The target is hydroxypyruvate isomerase, an enzyme that interconverts hydroxypyruvate and tartronate semialdehyde. The site is a patch of surface loops and a short helical stretch, and the binder is a nanobody (VHH). Nothing here is measured in a lab: structures are modelled, and each effect is judged by a computed interface score.

Target sequence: MVKFAANLSMMFNEVDFLDRFDAAQMAGFDGVEFLFPYEHEAVEIRAKLEAAGLTQALFNLPPGDWTKGERGLGAMPGREEEFDAAIDTALAYAEVIGNELLHVMSGIMTDGMTPEACTDTLVSNLKRAAPKAAAAGKTLIIEPINTRDIPGYFLNYQEQARTIIEAVGAENVGLQFDFYHCQIMQGDTAKTFEKHLDIIRHVQIAGVPDRHEPNIGEVNYPYLFETMDRLGYDGWVGCEYRPKAGTVEGLGWFKALTR

Starting nanobody: QVQLQESGGGLVQPGGSLRLSCAASGFTIIDYIMSWVRQAPGEGREWVSSIIIDLGLIYYADSVKGRFTIARDNVKNTLYLLMDSLKSDDTAVYYCARGEISWGGVEMDYWGQGTQVTVSS

Numbering runs sequentially along each chain rather than following an antibody scheme. At the start, the binder's CDR2 loop lies against target Phe36, Glu39 and Pro63 through Thr67. CDR1 touches target Thr67, while CDR3 reaches Thr67, Arg71, Ile150 and Pro151. In the binder's framework, Arg72 forms a salt bridge with target Glu39, and Asn74 hydrogen-bonds to target Asp16. Each variant edits the working design, meaning the best nanobody so far.

What does G56W/W103E do? Binder Gly56 shares a backbone hydrogen bond with target Glu39, and binder Trp103 rests against target Arg71, Ile150 and Pro151.

Prediction: The variant ranks worse and is dropped. It has no reliable placement on the target, so its contacts are unknown. Tryptophan may crowd the space beside Glu39, or glutamate may be a poor substitute for a ring on a partly nonpolar surface.

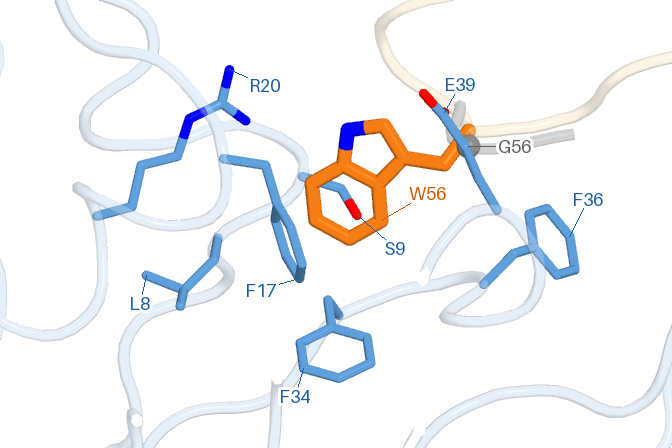
G56W near target Phe17, Phe36 and Glu39, with the old side chain in gray, the new one in orange and target residues in blue. Dashes in these pictures mark polar contacts in a single prediction; the discussion ignores those that don't recur across predictions.

How does D54S/I58L/Y59F fare? Binder Asp54 only grazes target Ser9, and binder Ile58 leans on target Glu39. Binder Tyr59 hydrogen-bonds to the backbone of target Gly64 and Trp66 and lies against Asp65 and Thr67.

Prediction: Computed binding goes down, and the starting design stays. The modelled arrangement is uncertain. Phenylalanine lacks tyrosine's hydrogen-bonding hydroxyl, a plausible cause, although the other two edits could contribute.

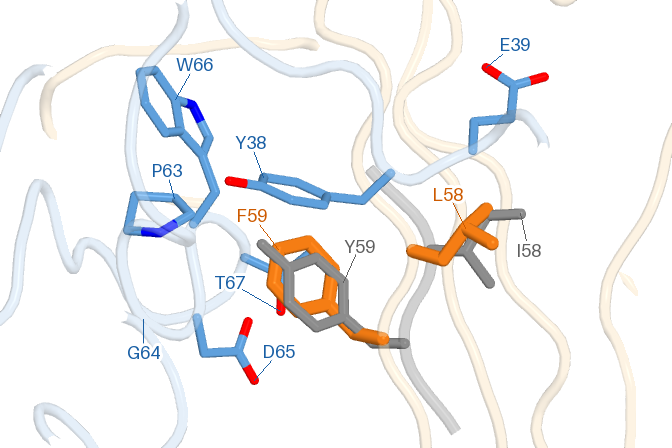
Y59F and I58L beside target Glu39 and Pro63 through Thr67.

What follows from L57F/I101V? Binder Leu57 sits among target Phe36, Pro63 and Trp66, while binder Ile101, in CDR3, scarcely reaches target Trp66 and Arg71.

Prediction: This is a predicted loss, with no dependable docking, and neither edit is kept. The hydrophobic niche may fit leucine better than a larger, rigid ring, but that edit is not tested alone.

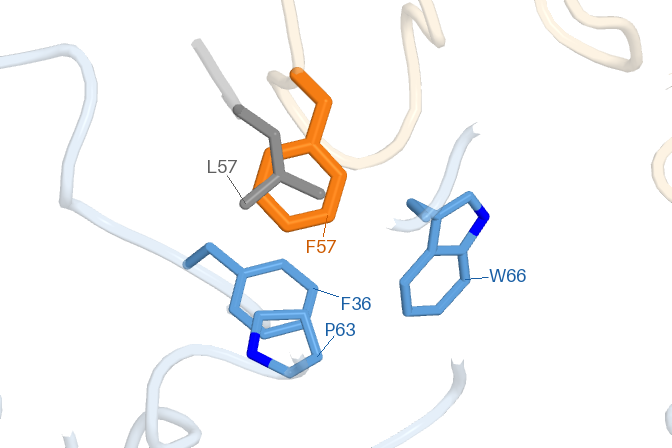
L57F among target Phe36, Pro63 and Trp66.

Where does Y59I/W103A rank? Binder Tyr59 bonds to the target backbone at Gly64 and Trp66, and binder Trp103 covers target Arg71, Ile150 and Pro151.

Prediction: It is inferior by the score and is set aside. No trustworthy pose emerges. Removing two aromatic side chains probably costs packing in both CDR2 and CDR3, along with the tyrosine's hydrogen bonds.

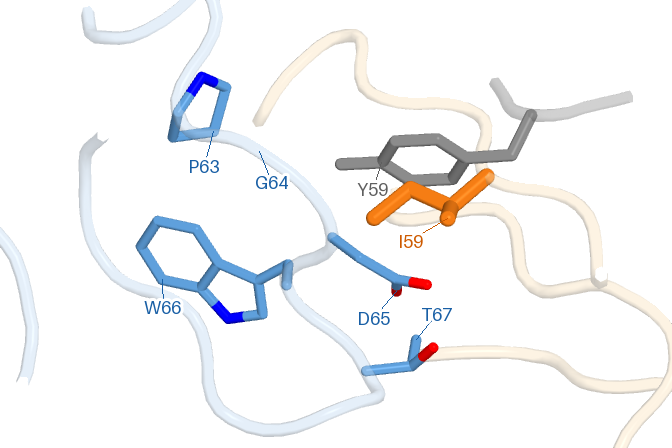
Y59I beside target Gly64, Asp65, Trp66 and Thr67.

What happens with L55F/L57W? Both binder leucines touch target Trp66, and Leu57 also meets target Phe36 and Pro63.

Prediction: The pair is predicted to destabilize the complex, so the leucines remain. New contacts cannot be assigned with confidence. As with L57F, the rings may be too bulky, even though their hydrophobic character suits the patch.

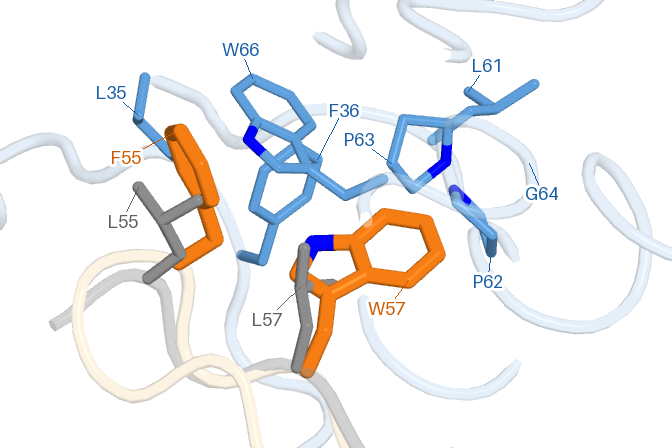
L57W and L55F, overlaid on the working design's pose, near target Leu35, Phe36, Pro63 and Trp66.

What is the effect of I101D/W103Y? Binder Ile101 makes only glancing contact with target Trp66 and Arg71, and binder Trp103 lies on target Arg71, Ile150 and Pro151.

Prediction: Computed binding goes up, and this becomes the working design. Binder Asp101 hydrogen-bonds to target Trp66 and forms a salt bridge with Arg71. Binder Tyr103 keeps the old ring's partners and adds target Asp149, bonding to its backbone. Binder Tyr59 also settles against target Trp66. Pairing a carboxylate with a nearby arginine likely helps, though the credit cannot be divided between the edits.

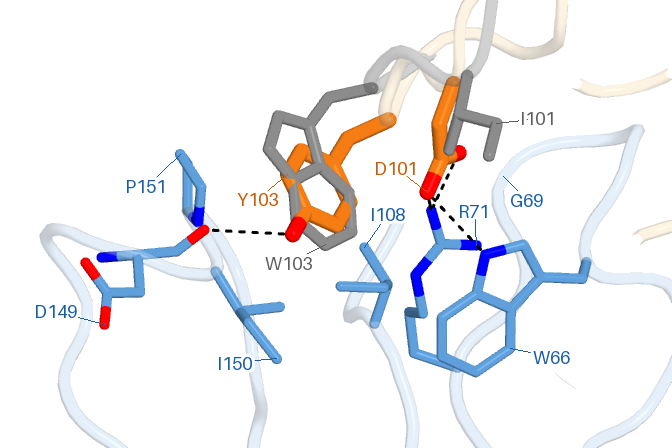
W103Y and I101D with target Trp66, Arg71, Asp149, Ile150 and Pro151.

How does L57N/Y103M compare? Binder Leu57 occupies the niche of target Phe36, Pro63 and Trp66, and binder Tyr103 spans target Arg71 and Asp149 through Pro151.

Prediction: It ranks far worse and is discarded. The binder's position is unresolved. Asparagine presumably brings a polar amide into hydrophobic surroundings, while flexible methionine lacks the flat face of a ring.

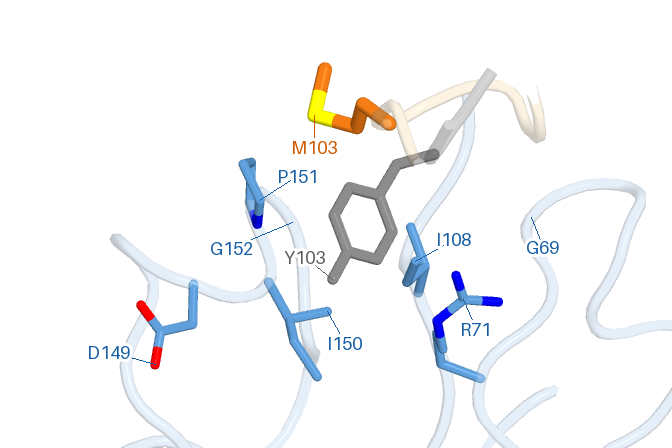
Y103M near target Arg71, Ile108, Asp149, Ile150 and Pro151.

What about D101W/Y103W? Binder Asp101 bonds with target Trp66 and Arg71, and binder Tyr103 lies across target Arg71 and Asp149 through Pro151.

Prediction: The predicted loss is large, and the working design stands. The variant cannot be placed reliably. Since the starting design accommodates Trp103, suspicion falls more on position 101, where a bulky neutral ring replaces the salt-bridging aspartate.

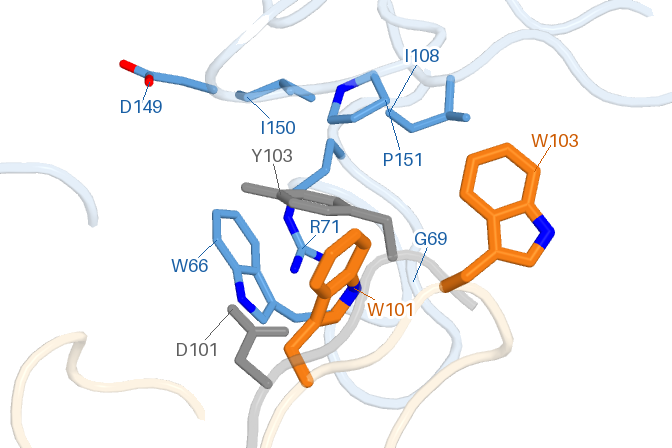
Y103W and D101W, overlaid on the working design's pose, near target Trp66, Arg71 and Asp149.

What does D54Y/G104D bring? Binder Asp54 brushes target Ser9 and Asn13, and binder Gly104, in CDR3, just reaches target Lys68.

Prediction: The variant is superior by the score, and both edits carry forward. Binder Tyr54 still only skims target Ser9, as binder Asp104 does target Lys68, so the contacts do not explain the gain. Longer-range attraction between aspartate and lysine is one possibility.

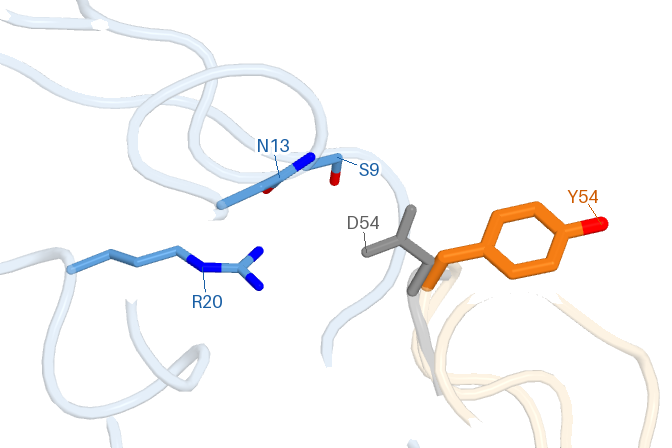
D54Y near target Ser9, Asn13 and Arg20.

How does the complex respond to G56V/G105D? Binder Gly56 has its backbone hydrogen bond to target Glu39, and binder Gly105 lies loosely beside target Thr67, Lys68 and Gly69.

Prediction: Computed binding goes down, so both glycines stay. Binder Val56 contacts target Phe17 and Glu39 without the hydrogen bond, and binder Asp105 hardly engages. Binder Leu55 gains target Leu35 and binder Ser102 gains a backbone bond to target Arg71, but binder Tyr103 loses a contact it had acquired with target Ile108. The added side chains may shift the loops, though these mixed changes identify no single cause.

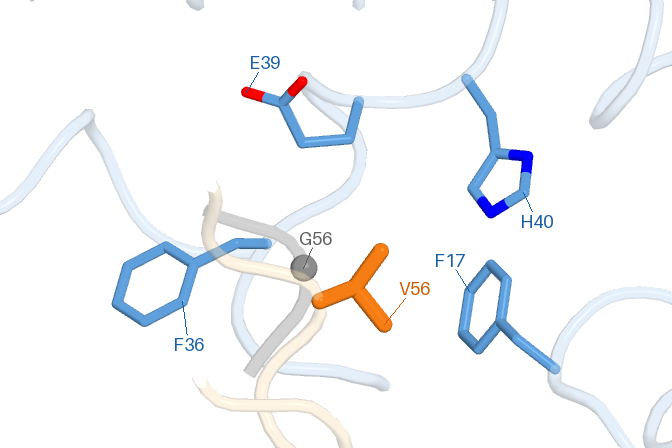
G56V near target Phe17, Phe36, Glu39 and His40.

What comes of I52V/S102G/G105A? Binder Ile52, in CDR2, presses on target Trp66. Binder Ser102 grazes target Trp66, Gly69 and Arg71, and binder Gly105 skirts target Thr67 through Gly69.

Prediction: The trio is predicted to stabilize the complex and joins the working design. Binder Val52 still meets target Trp66, and binder Gly102 makes a backbone hydrogen bond to target Arg71. Binder Ala105 rests on target Lys68, their backbones hydrogen-bonded. Elsewhere, binder Leu55 picks up target Leu35, while binder Gly56 gives up its bond to target Glu39, which therefore seems dispensable. Small side chains may let the CDR3 backbone lie closer to the target.

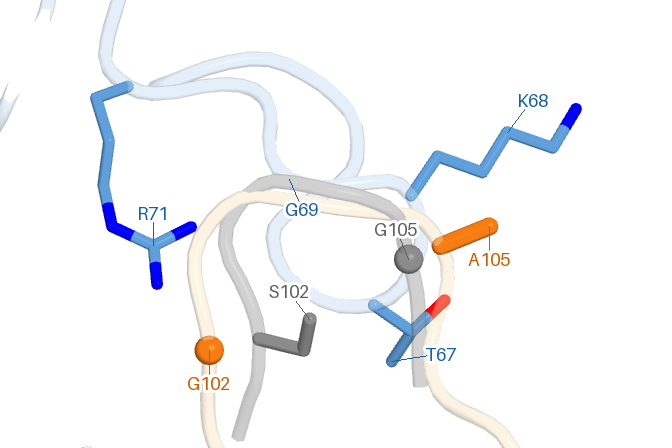
G105A and S102G beside target Thr67, Lys68, Gly69 and Arg71.

Where does G102W/V106Y land? Binder Gly102 bonds through its backbone to target Arg71, and binder Val106 sits against target Thr67, sharing a backbone hydrogen bond.

Prediction: It is far inferior by the score and is not adopted. Both new rings keep only faint contact with those partners. Binder Tyr103 loses its bond to target Asp149 and its packing on Ile150, and binder Asn74 loses its bond to target Asp16, although binder Ile30 gains target Asn13. The extra bulk probably pushes CDR3 out of place.

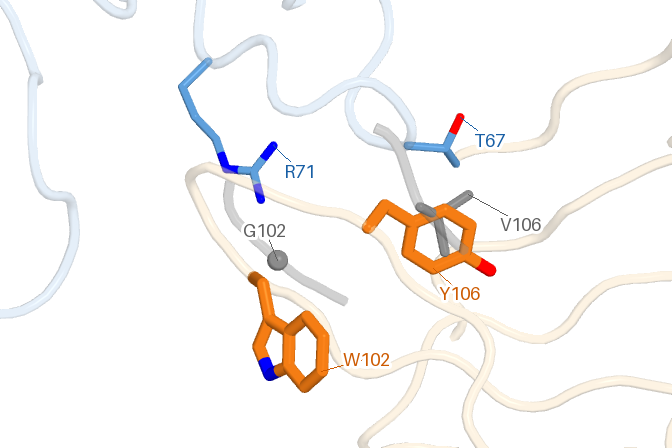
G102W and V106Y with target Thr67 and Arg71.

What does D101T/G102F/D104G change? Binder Asp101 bonds to target Trp66 and Arg71, binder Gly102 also bonds to that arginine, and binder Asp104 lightly touches target Thr67 through Gly69.

Prediction: The variant ranks worse and is left behind. Binder Thr101 and Phe102 lose those bonds, and Gly104 makes only marginal contacts. The hydrogen bonds from binder Tyr103 to target Asp149 and from binder Ala105 to target Lys68 also disappear, suggesting that the loop's interactions depend on one another.

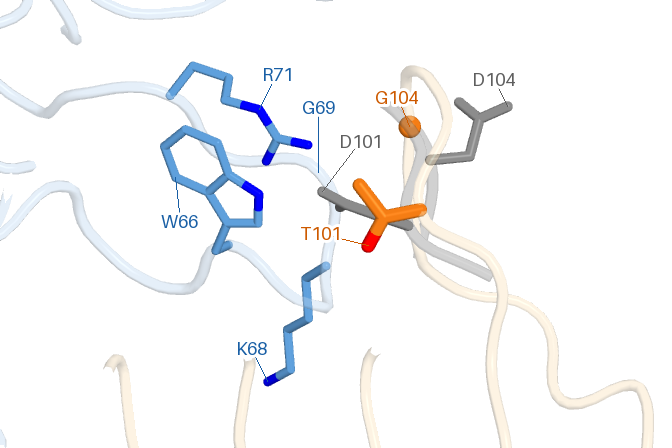
D104G and D101T near target Trp66, Lys68, Gly69 and Arg71.

How does Y103F/A105M perform? Binder Tyr103 contacts target Arg71, Ile108 and Asp149 through Pro151, bonding to the Asp149 backbone. Binder Ala105 touches target Lys68 and shares a backbone bond with it.

Prediction: Computed binding is about unchanged, and the working design is retained. Binder Phe103 keeps every partner except target Asp149, and binder Met105 still lies on target Lys68. Both hydrogen bonds vanish, so packing may matter more here, unless the edits offset each other.

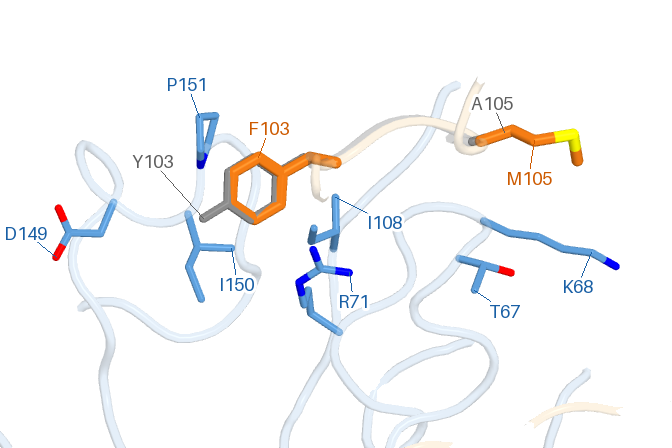
Y103F and A105M with target Lys68, Arg71, Ile108, Asp149, Ile150 and Pro151.

The best design overall carries I52V/D54Y/I101D/S102G/W103Y/G104D/G105A. It ranks far better than the start, and its interface is predicted with confidence.

Final nanobody: QVQLQESGGGLVQPGGSLRLSCAASGFTIIDYIMSWVRQAPGEGREWVSSIVIYLGLIYYADSVKGRFTIARDNVKNTLYLLMDSLKSDDTAVYYCARGEDGYDAVEMDYWGQGTQVTVSS

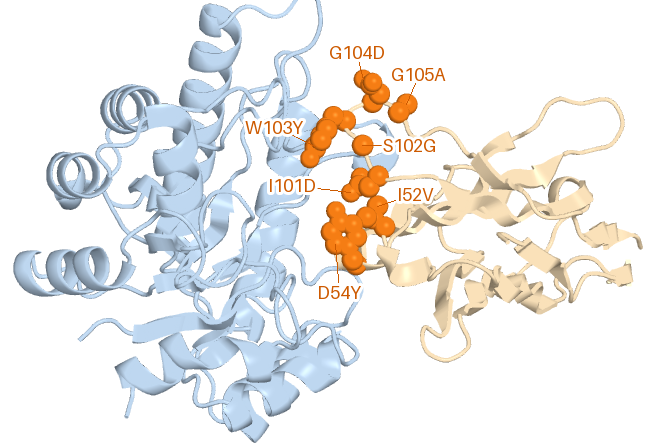
The final complex, with the target in pale blue, the binder in pale orange and side chains that differ from the start as orange spheres.

Because every variant combines edits, preferences at single positions remain inferences. In CDR2, the predictions favor moderate aliphatic side chains, binder Val52, Leu55 and Leu57, around target Trp66, with the leucines also reaching Phe36. They favor keeping binder Gly56, and Tyr59 for its bonds to the target backbone. Binder Ile33, Arg72 and Asn74 supply further contacts but are untested.

In CDR3, the predictions favor aspartate at 101 facing target Arg71 and Trp66, and tyrosine or phenylalanine at 103 against target Ile150 and Pro151. Compact binder Gly102, Ala105 and Val106 allow backbone bonds to target Arg71, Lys68 and Thr67, respectively, though 105 also appears to accept methionine. The edits to avoid, by these predictions, are those that put large rings at binder positions 55 through 57, 101, 102 or 106, place a polar group at 57, or remove the ring at 59 or 103.